The starting design is a 90-residue helical minibinder against the transcription elongation factor GreA from Lacticaseibacillus.

Target: MVEYHKITEDGMKTLKAEKVLLEAERPHKIKALAAARALGDLSENAEYSTAKYELHHLEGRLRYLDKVIRYGQVVSEDPKPIADLGKTVTVRFDDDEDVTTFRLVGPHEASMKPGNLALNSPLGRALNGRKVGETVTVQAPSGAYQVTVVKLA

Starting design: GTDDLDYELDILRLALKRIESMFENGEYKRKILALDLIASIENMAEETKAEIEELLKEGKIPEEYMERVDEVLRMIDELREKVKNSPGKN

Co-folded model of the target and the binder:
């Protein structure tokens, strides 16, 4: 099952740059595996096991990058004053006068940085489309809570 | 194909490891923020599980894929409980 995913311009650039680096590393990993295999019948040998794992991991990462890049829908910069993909949003939690700032990103970017907020998460969905001054209710496992949008950039 | 499922499972596992690392490093000001991202990953995992169930019903993939996605869901549950039970601001 393949769906298009929203992604920021800099998120797409980051993924493409990683793909280029891994493509350049792949021949080296292949050579390392071949060299480890050529050490003879040492099937329990850590050098062979490490080389095999590293090549498998790299090739899996490349397949992931190919898929995400191919089906990534880059969201163009739009100055509309609403919380949407690519925007930096500052919110205030109703139970605490402190503010917290996030960047709204696509699902494949969310775990890249601690300040990223996935647009498809409960909080991300609640914020999507909101304007400064709006208060929204978010459903969470521990109960509902409210946040207020304080700033958009 | 099974290559697509391998990608989906790898993405989910990688995301969970990154969330756990960021949480352990104190990079979430509120536990609810980590839980929010975990919920997003769980939705993705449930979608992958539904796909696996259909492909197994059609006989198109090995049964081991069900075990692999169930392991991801267990990892999600464990991380959620770890976050809930950790000290810190909700």
């Amino acid at each position: 099952m393949v769906e298009y995913h929203k992604i920021t311009e800099d998120g797409m650039k980051t993924l493409k740059a990683e793909k280029v680096l891994l493509e350049a590393e792949r021949p080296h990993k292949i050579k390392a595996l071949a060299a480890a295999r050529a050490l003879g019948d040492l099937s329990e040998n850590a050098e062979y096991s490490t080389a095999k794992y590293e090549l498998h991991h790299l090739e899996g990462r490349l397949r992931y990058l190919d898929k995400v890049i191919r089906y990534g829908q880059v969201v163009s910069e739009d100055p509309k004053p609403i919380a949407d993909l690519g925007k930096t949003v500052t919110v205030r939690f109703d139970d605490d006068e402190d503010v917290t700032t996030f960047r709204l990103v696509g699902p494949h970017e969310a775990s890249m940085k601690p300040g990223n907020l996935a647009l498809n998460s409960p909080l991300g969905r609640a914020l999507n489309g909101r304007k400064v001054g709006e208060t929204v209710t978010v459903q969470a496992p521990s109960g509902a809570y409210q946040v207020t949008v304080v700033k958009l950039a | 194909g099974t290559d697509d499922l391998d990608y989906e499972l790898d993405i989910l596992r990688l995301a969970l490891k990154r969330i756990e690392s960021m949480f352990e490093n104190g990079e979430y000001k509120r536990k609810i923020l980590a839980l929010d991202l975990i919920a997003s990953i769980e939705n993705m995992a449930e979608e992958t599980k539904a796909e696996i169930e259909e492909l197994l019903k059609e006989g198109k993939i090995p049964e081991e894929y069900m075990e692999r996605v169930d392991e991801v869901l267990r990892m999600i549950d464990e991380l959620r409980e770890k976050v809930k039970n950790s000290p810190g601001k909700n």

The binder's first helix lies against target R63, Y64 and K67. The following loop reaches target F93, D95 and D96, and the second helix crosses target N120 to L123. Every structure here is modelled, and every binding outcome is computed rather than measured. Each trial mutates the parent, the best design so far.

## Trial 1

Binder D4 and K29 only graze target K67 and V99, respectively. What does D4E/K29H do?

Prediction: Binding gets a boost, and this becomes the parent. E4 packs against target R63 and forms a salt bridge with K67, while H29 hydrogen-bonds to target T100. Glutamate's extra reach may help, though either mutation could be responsible.

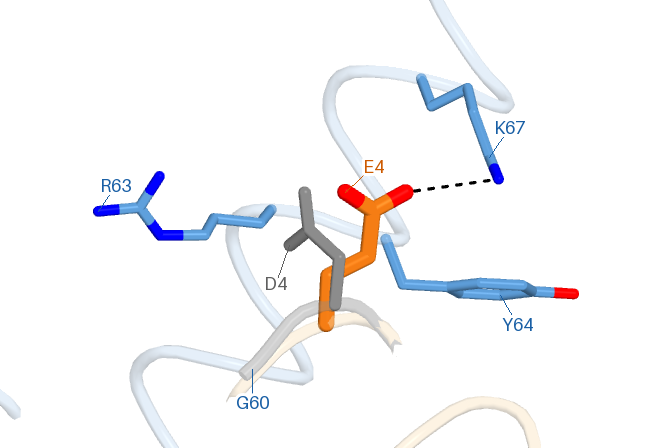
D4E, old side chain in gray and new in orange, with target R63, Y64 and K67 in blue. Throughout, dashed lines are the polar contacts of just the one model drawn; only those that persist from model to model count as bonds in the text.

## Trial 2

Binder Y7 rests on target H57, G60, R61 and Y64 and hydrogen-bonds to R61, while S40 skims the surface around target A118. How does Y7L/S40T fare?

Prediction: The pair diminishes binding. T40 meets target A118, but L7 keeps only G60 and Y64. Leucine probably cannot replace a broad ring and its hydroxyl.

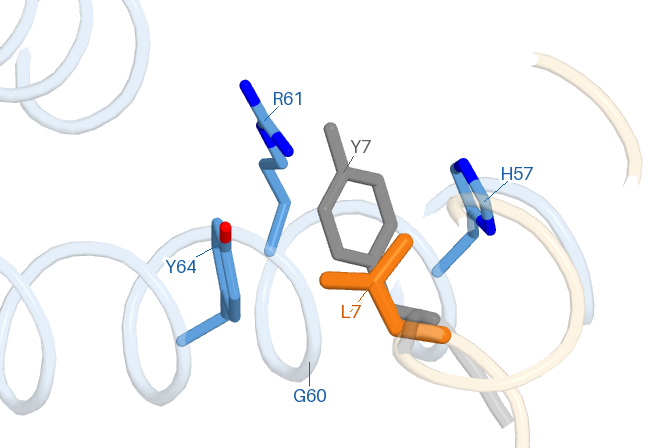
Y7L beside target H57, G60, R61 and Y64.

## Trial 3

What about E4D/R18H, where E4 engages target R63 and K67, and R18 brushes target S111?

Prediction: Binding is diminished. H18 remains marginal, and D4 has no lasting contact, suggesting that the shorter acid reaches target K67 poorly.

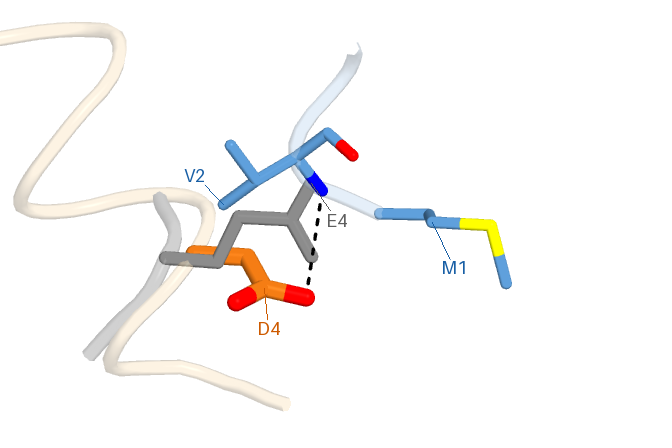
E4D with target M1 and V2.

## Trial 4

Binder G1 hardly meets target R63, while Y7 lies along the target helix from H57 to Y64. What follows from G1W/Y7S?

Prediction: These mutations diminish binding. W1 finds no steady partner, and S7 only skims the helix, probably leaving the tyrosine's space unfilled.

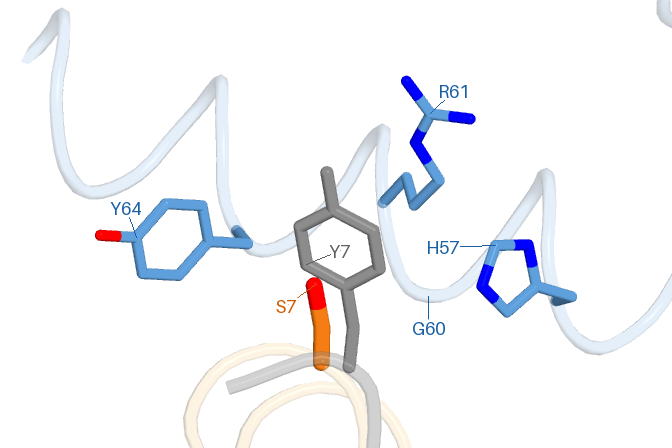
Y7S beside target H57, G60, R61 and Y64.

## Trial 5

Binder E51 forms a salt bridge with target K67, and E54 hydrogen-bonds to the backbone of target M1. Does E51Q/E54W change anything?

Prediction: Binding is about the same, so the parent stays. W54 makes no stable contact, but Q51 hydrogen-bonds to target K67, which may stand in for the salt bridge.

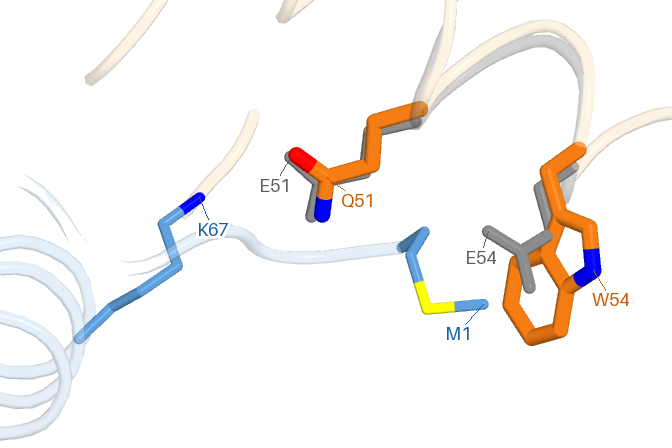
E51Q/E54W with target M1 and K67.

## Trial 6

Binder S40 sits loosely near target N120 and S121, as M44 does near target Y64, P107 and H108. What happens with the bulkier S40L/M44W?

Prediction: It diminishes binding. L40 packs against target N120 and S121, and W44 against Y64, but binder E8 loses target Y64 and K67. The added bulk may displace useful contacts.

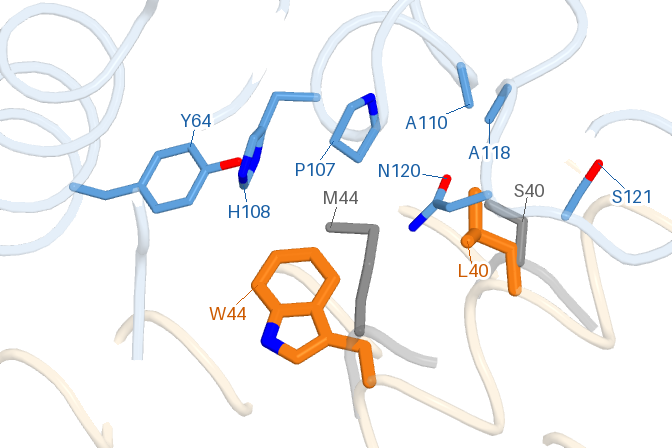
S40L/M44W among target Y64, P107, H108, N120 and S121.

## Trial 7

Binder R18 grazes target S111, and H29 hydrogen-bonds to target T100. Where does R18K/H29K lead?

Prediction: Together they boost binding and are carried forward. K18 holds no steady contact, while the restored K29 forms a salt bridge with target D98 and hydrogen-bonds to the backbone of V99. A positive charge plausibly suits this acidic loop, though neither lysine is tested alone.

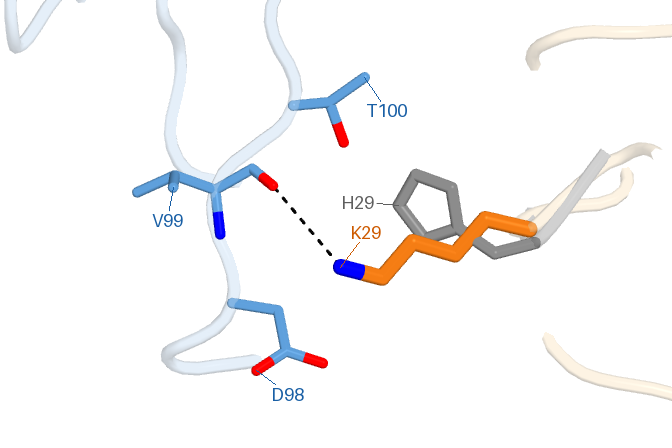
H29K beside target D98, V99 and T100.

## Trial 8

Binder D3 touches target H56 and G60 and pairs with R63, close to the like charge of E59. L33 lightly meets target F93, T100 and L123. What should we expect of D3A/L33D?

Prediction: Binding diminishes. A3 keeps only target H56, and D33 scarcely reaches target F102. Both the lost salt bridge and a charge in hydrophobic surroundings could be costly.

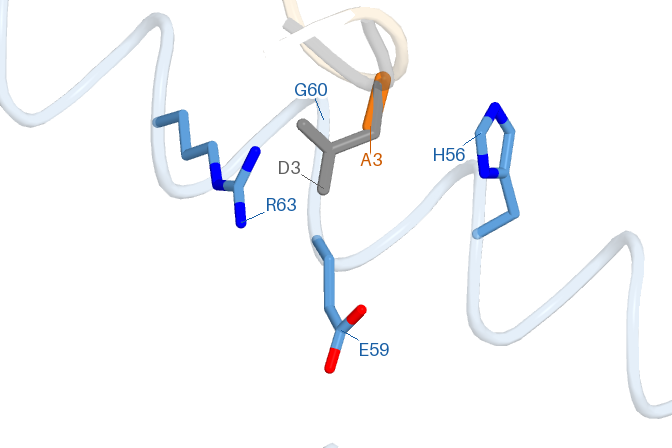
D3A beside target H56, E59, G60 and R63.

## Trial 9

How about D3H alone, replacing the acid that lies near target E59 and pairs with R63?

Prediction: This also diminishes binding. H3 hydrogen-bonds to target H56 and rests against E59, but the bridge to R63 is gone. That attraction seems to outweigh the nearby repulsion.

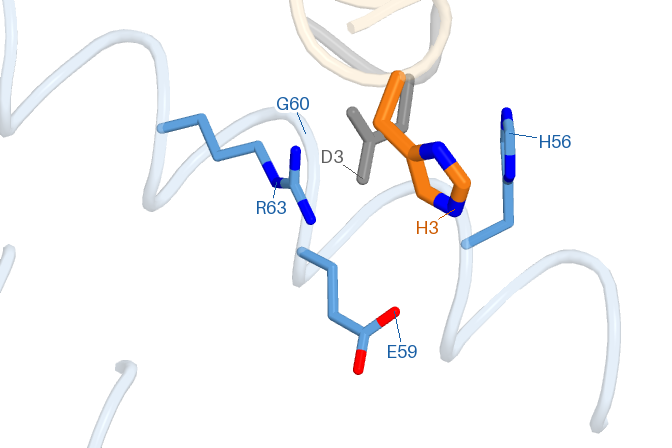
D3H beside target H56, E59, G60 and R63.

## Trial 10

Binder R30 lies on target F93 and forms salt bridges with D95 and D96, while L35 brushes target S142. What does R30L/L35S do?

Prediction: It greatly diminishes binding. L30 keeps target F93 but cannot pair with the aspartates, and S35 has no lasting contact. The lost charge is the likelier cause.

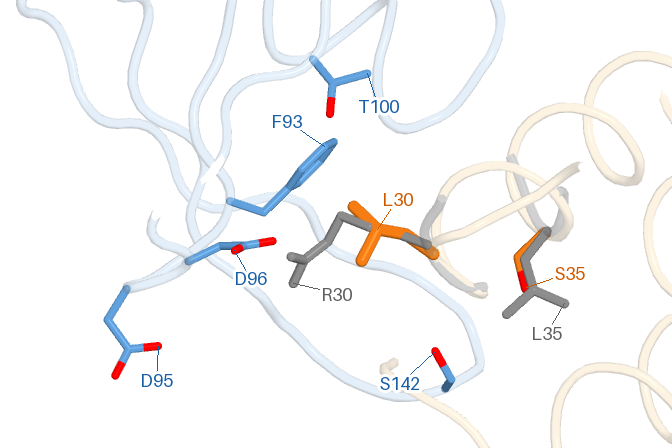
R30L/L35S with target F93, D95, D96 and S142.

## Trial 11

Binder D36 hydrogen-bonds to target S121 and the backbone of L123, while R30 holds target F93, D95 and D96. How does R30V/D36H fare?

Prediction: Binding is sharply diminished. The model cannot place the binder reliably, so there are no new contacts to explain the result. Disturbing two polar anchors at once may be too much.

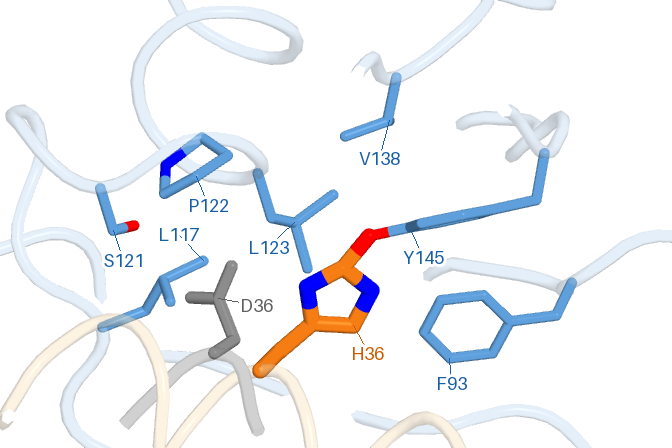
D36H with target S121, P122, L123 and Y145.

## Trial 12

R30K keeps the positive charge facing target F93, D95 and D96. How does lysine compare with arginine?

Prediction: The swap diminishes binding. K30 retains target F93 and D96 but trades D95 for D98, and binder K29 loses its bond to target V99. Arginine's broad, flat tip probably spans D95 and D96 better.

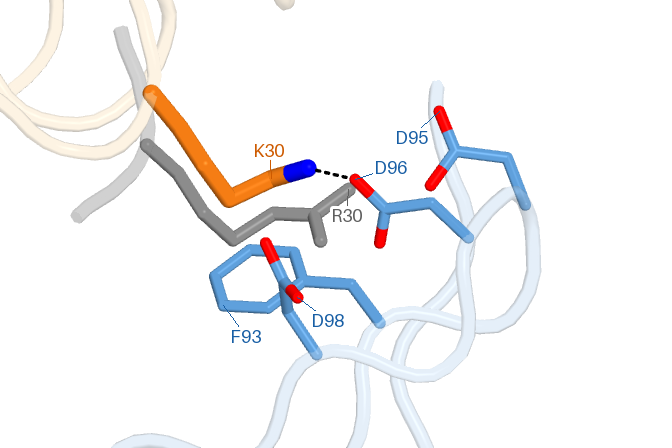
R30K beside target F93, D95, D96 and D98.

## Trial 13

Binder L35 makes only glancing contact with target S142. What comes of L35E?

Prediction: The mutation boosts binding and joins the parent. E35 hydrogen-bonds to target S142, although binder K29 loses its bond to target V99. A carboxylate can accept a bond from serine's hydroxyl, as leucine cannot, which likely explains the gain.

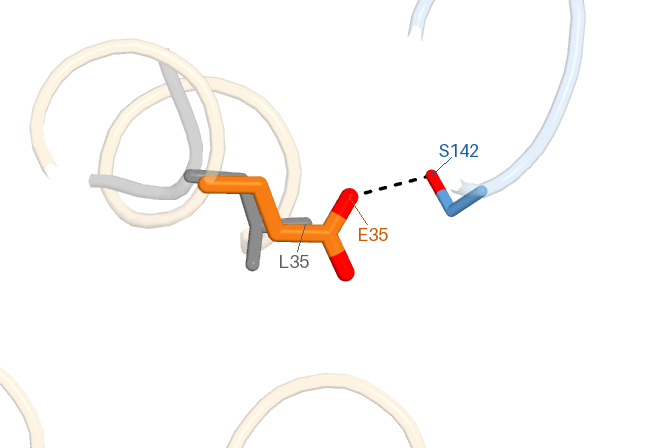
L35E beside target S142.

## Trial 14

Binder L33 now rests on target F102, and D36 still bonds to target S121 and the backbone of L123. What about L33I/D36H?

Prediction: Binding diminishes greatly. I33 keeps target F102. H36 keeps the L123 backbone bond and adds one to target Y145, but loses S121. A small acid probably fits this site better than a ring, though I33 may share the blame.

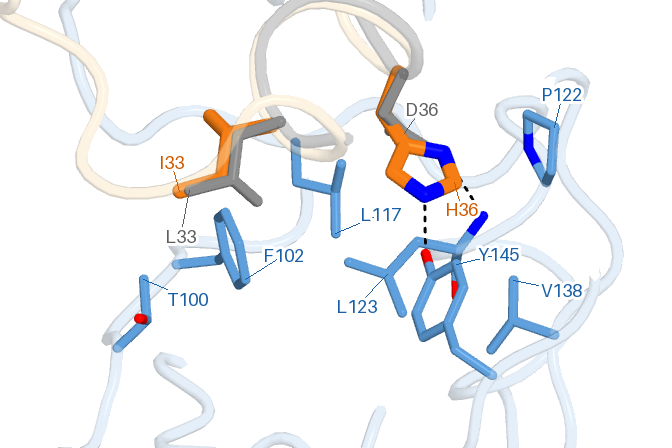
L33I/D36H among target F102, P122, L123 and Y145.

## Trial 15

Binder E35 bonds to target S142, and E51 pairs with target K67. What happens with E35L/E51I?

Prediction: The pair diminishes binding by a wide margin. Neither new side chain holds the target steadily, presumably because hydrocarbon offers these polar partners no charge or hydrogen bond.

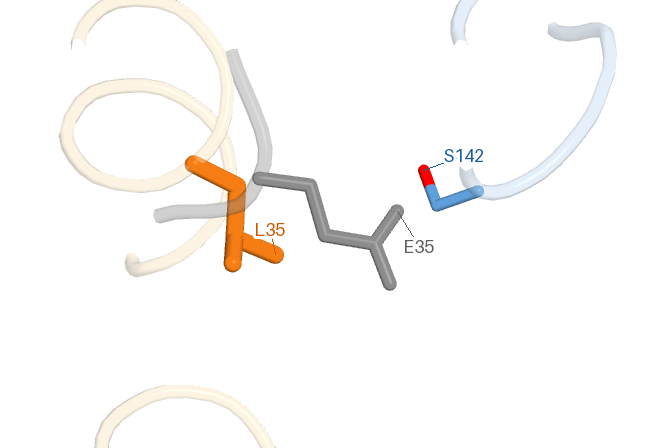
E35L beside target S142.

## Trial 16

Binder Y7 covers target H57, G60, R61 and Y64, in a stretch rich in basic residues. What does Y7D bring?

Prediction: Binding is greatly diminished. D7 touches target G60 and gains a salt bridge with R63, but the binder shifts and its D3 loses target H56 and G60. The new charge pair apparently cannot repay the lost aromatic packing.

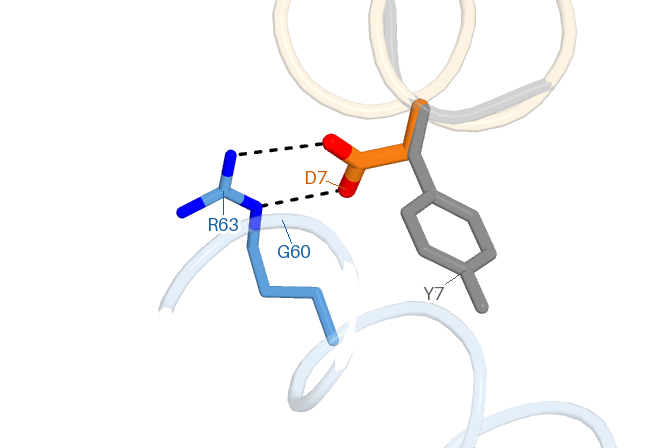
Y7D with target G60 and R63.

## What GreA wants from a binder

The best design, from trial 13, carries D4E/R18K/L35E. Together these mutations are predicted to boost binding greatly over the start, and the interface is modelled with confidence.

Final design: GTDELDYELDILRLALKKIESMFENGEYKRKILAEDLIASIENMAEETKAEIEELLKEGKIPEEYMERVDEVLRMIDELREKVKNSPGKN

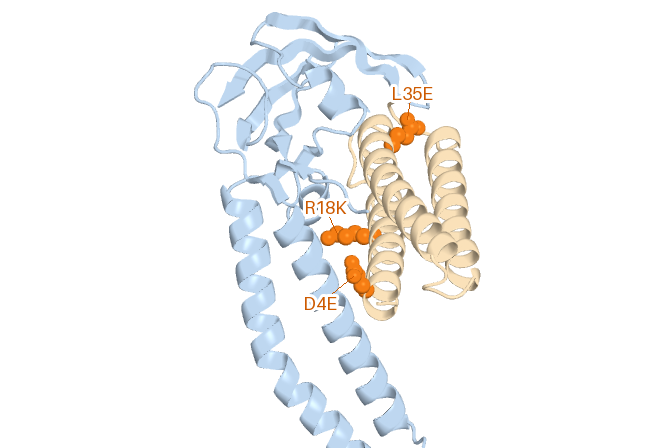
The final complex, target pale blue and binder pale orange, with D4E/R18K/L35E as orange spheres.

Along the target helix from H56 to K67, the predictions favor an aromatic binder Y7 surrounded by acids: D3 for target R63, and E4, E8 and E51 for target K67. Position 51 appears to tolerate a neutral side chain that still hydrogen-bonds.

In the binder's loop, they favor arginine at 30, even over lysine, to meet target F93, D95 and D96. On the second helix, they favor aspartate at 36 for target S121 and the L123 backbone, and glutamate at 35 for target S142. Hydrophobic residues at 32 and 33 cover target F93, Y145 and F102.

Designs that shrink Y7, strip the charge from D3 or R30, put histidine at 36, crowd 40 and 44 together, or make both 35 and 51 hydrophobic are predicted to bind less well, even when they gain new contacts.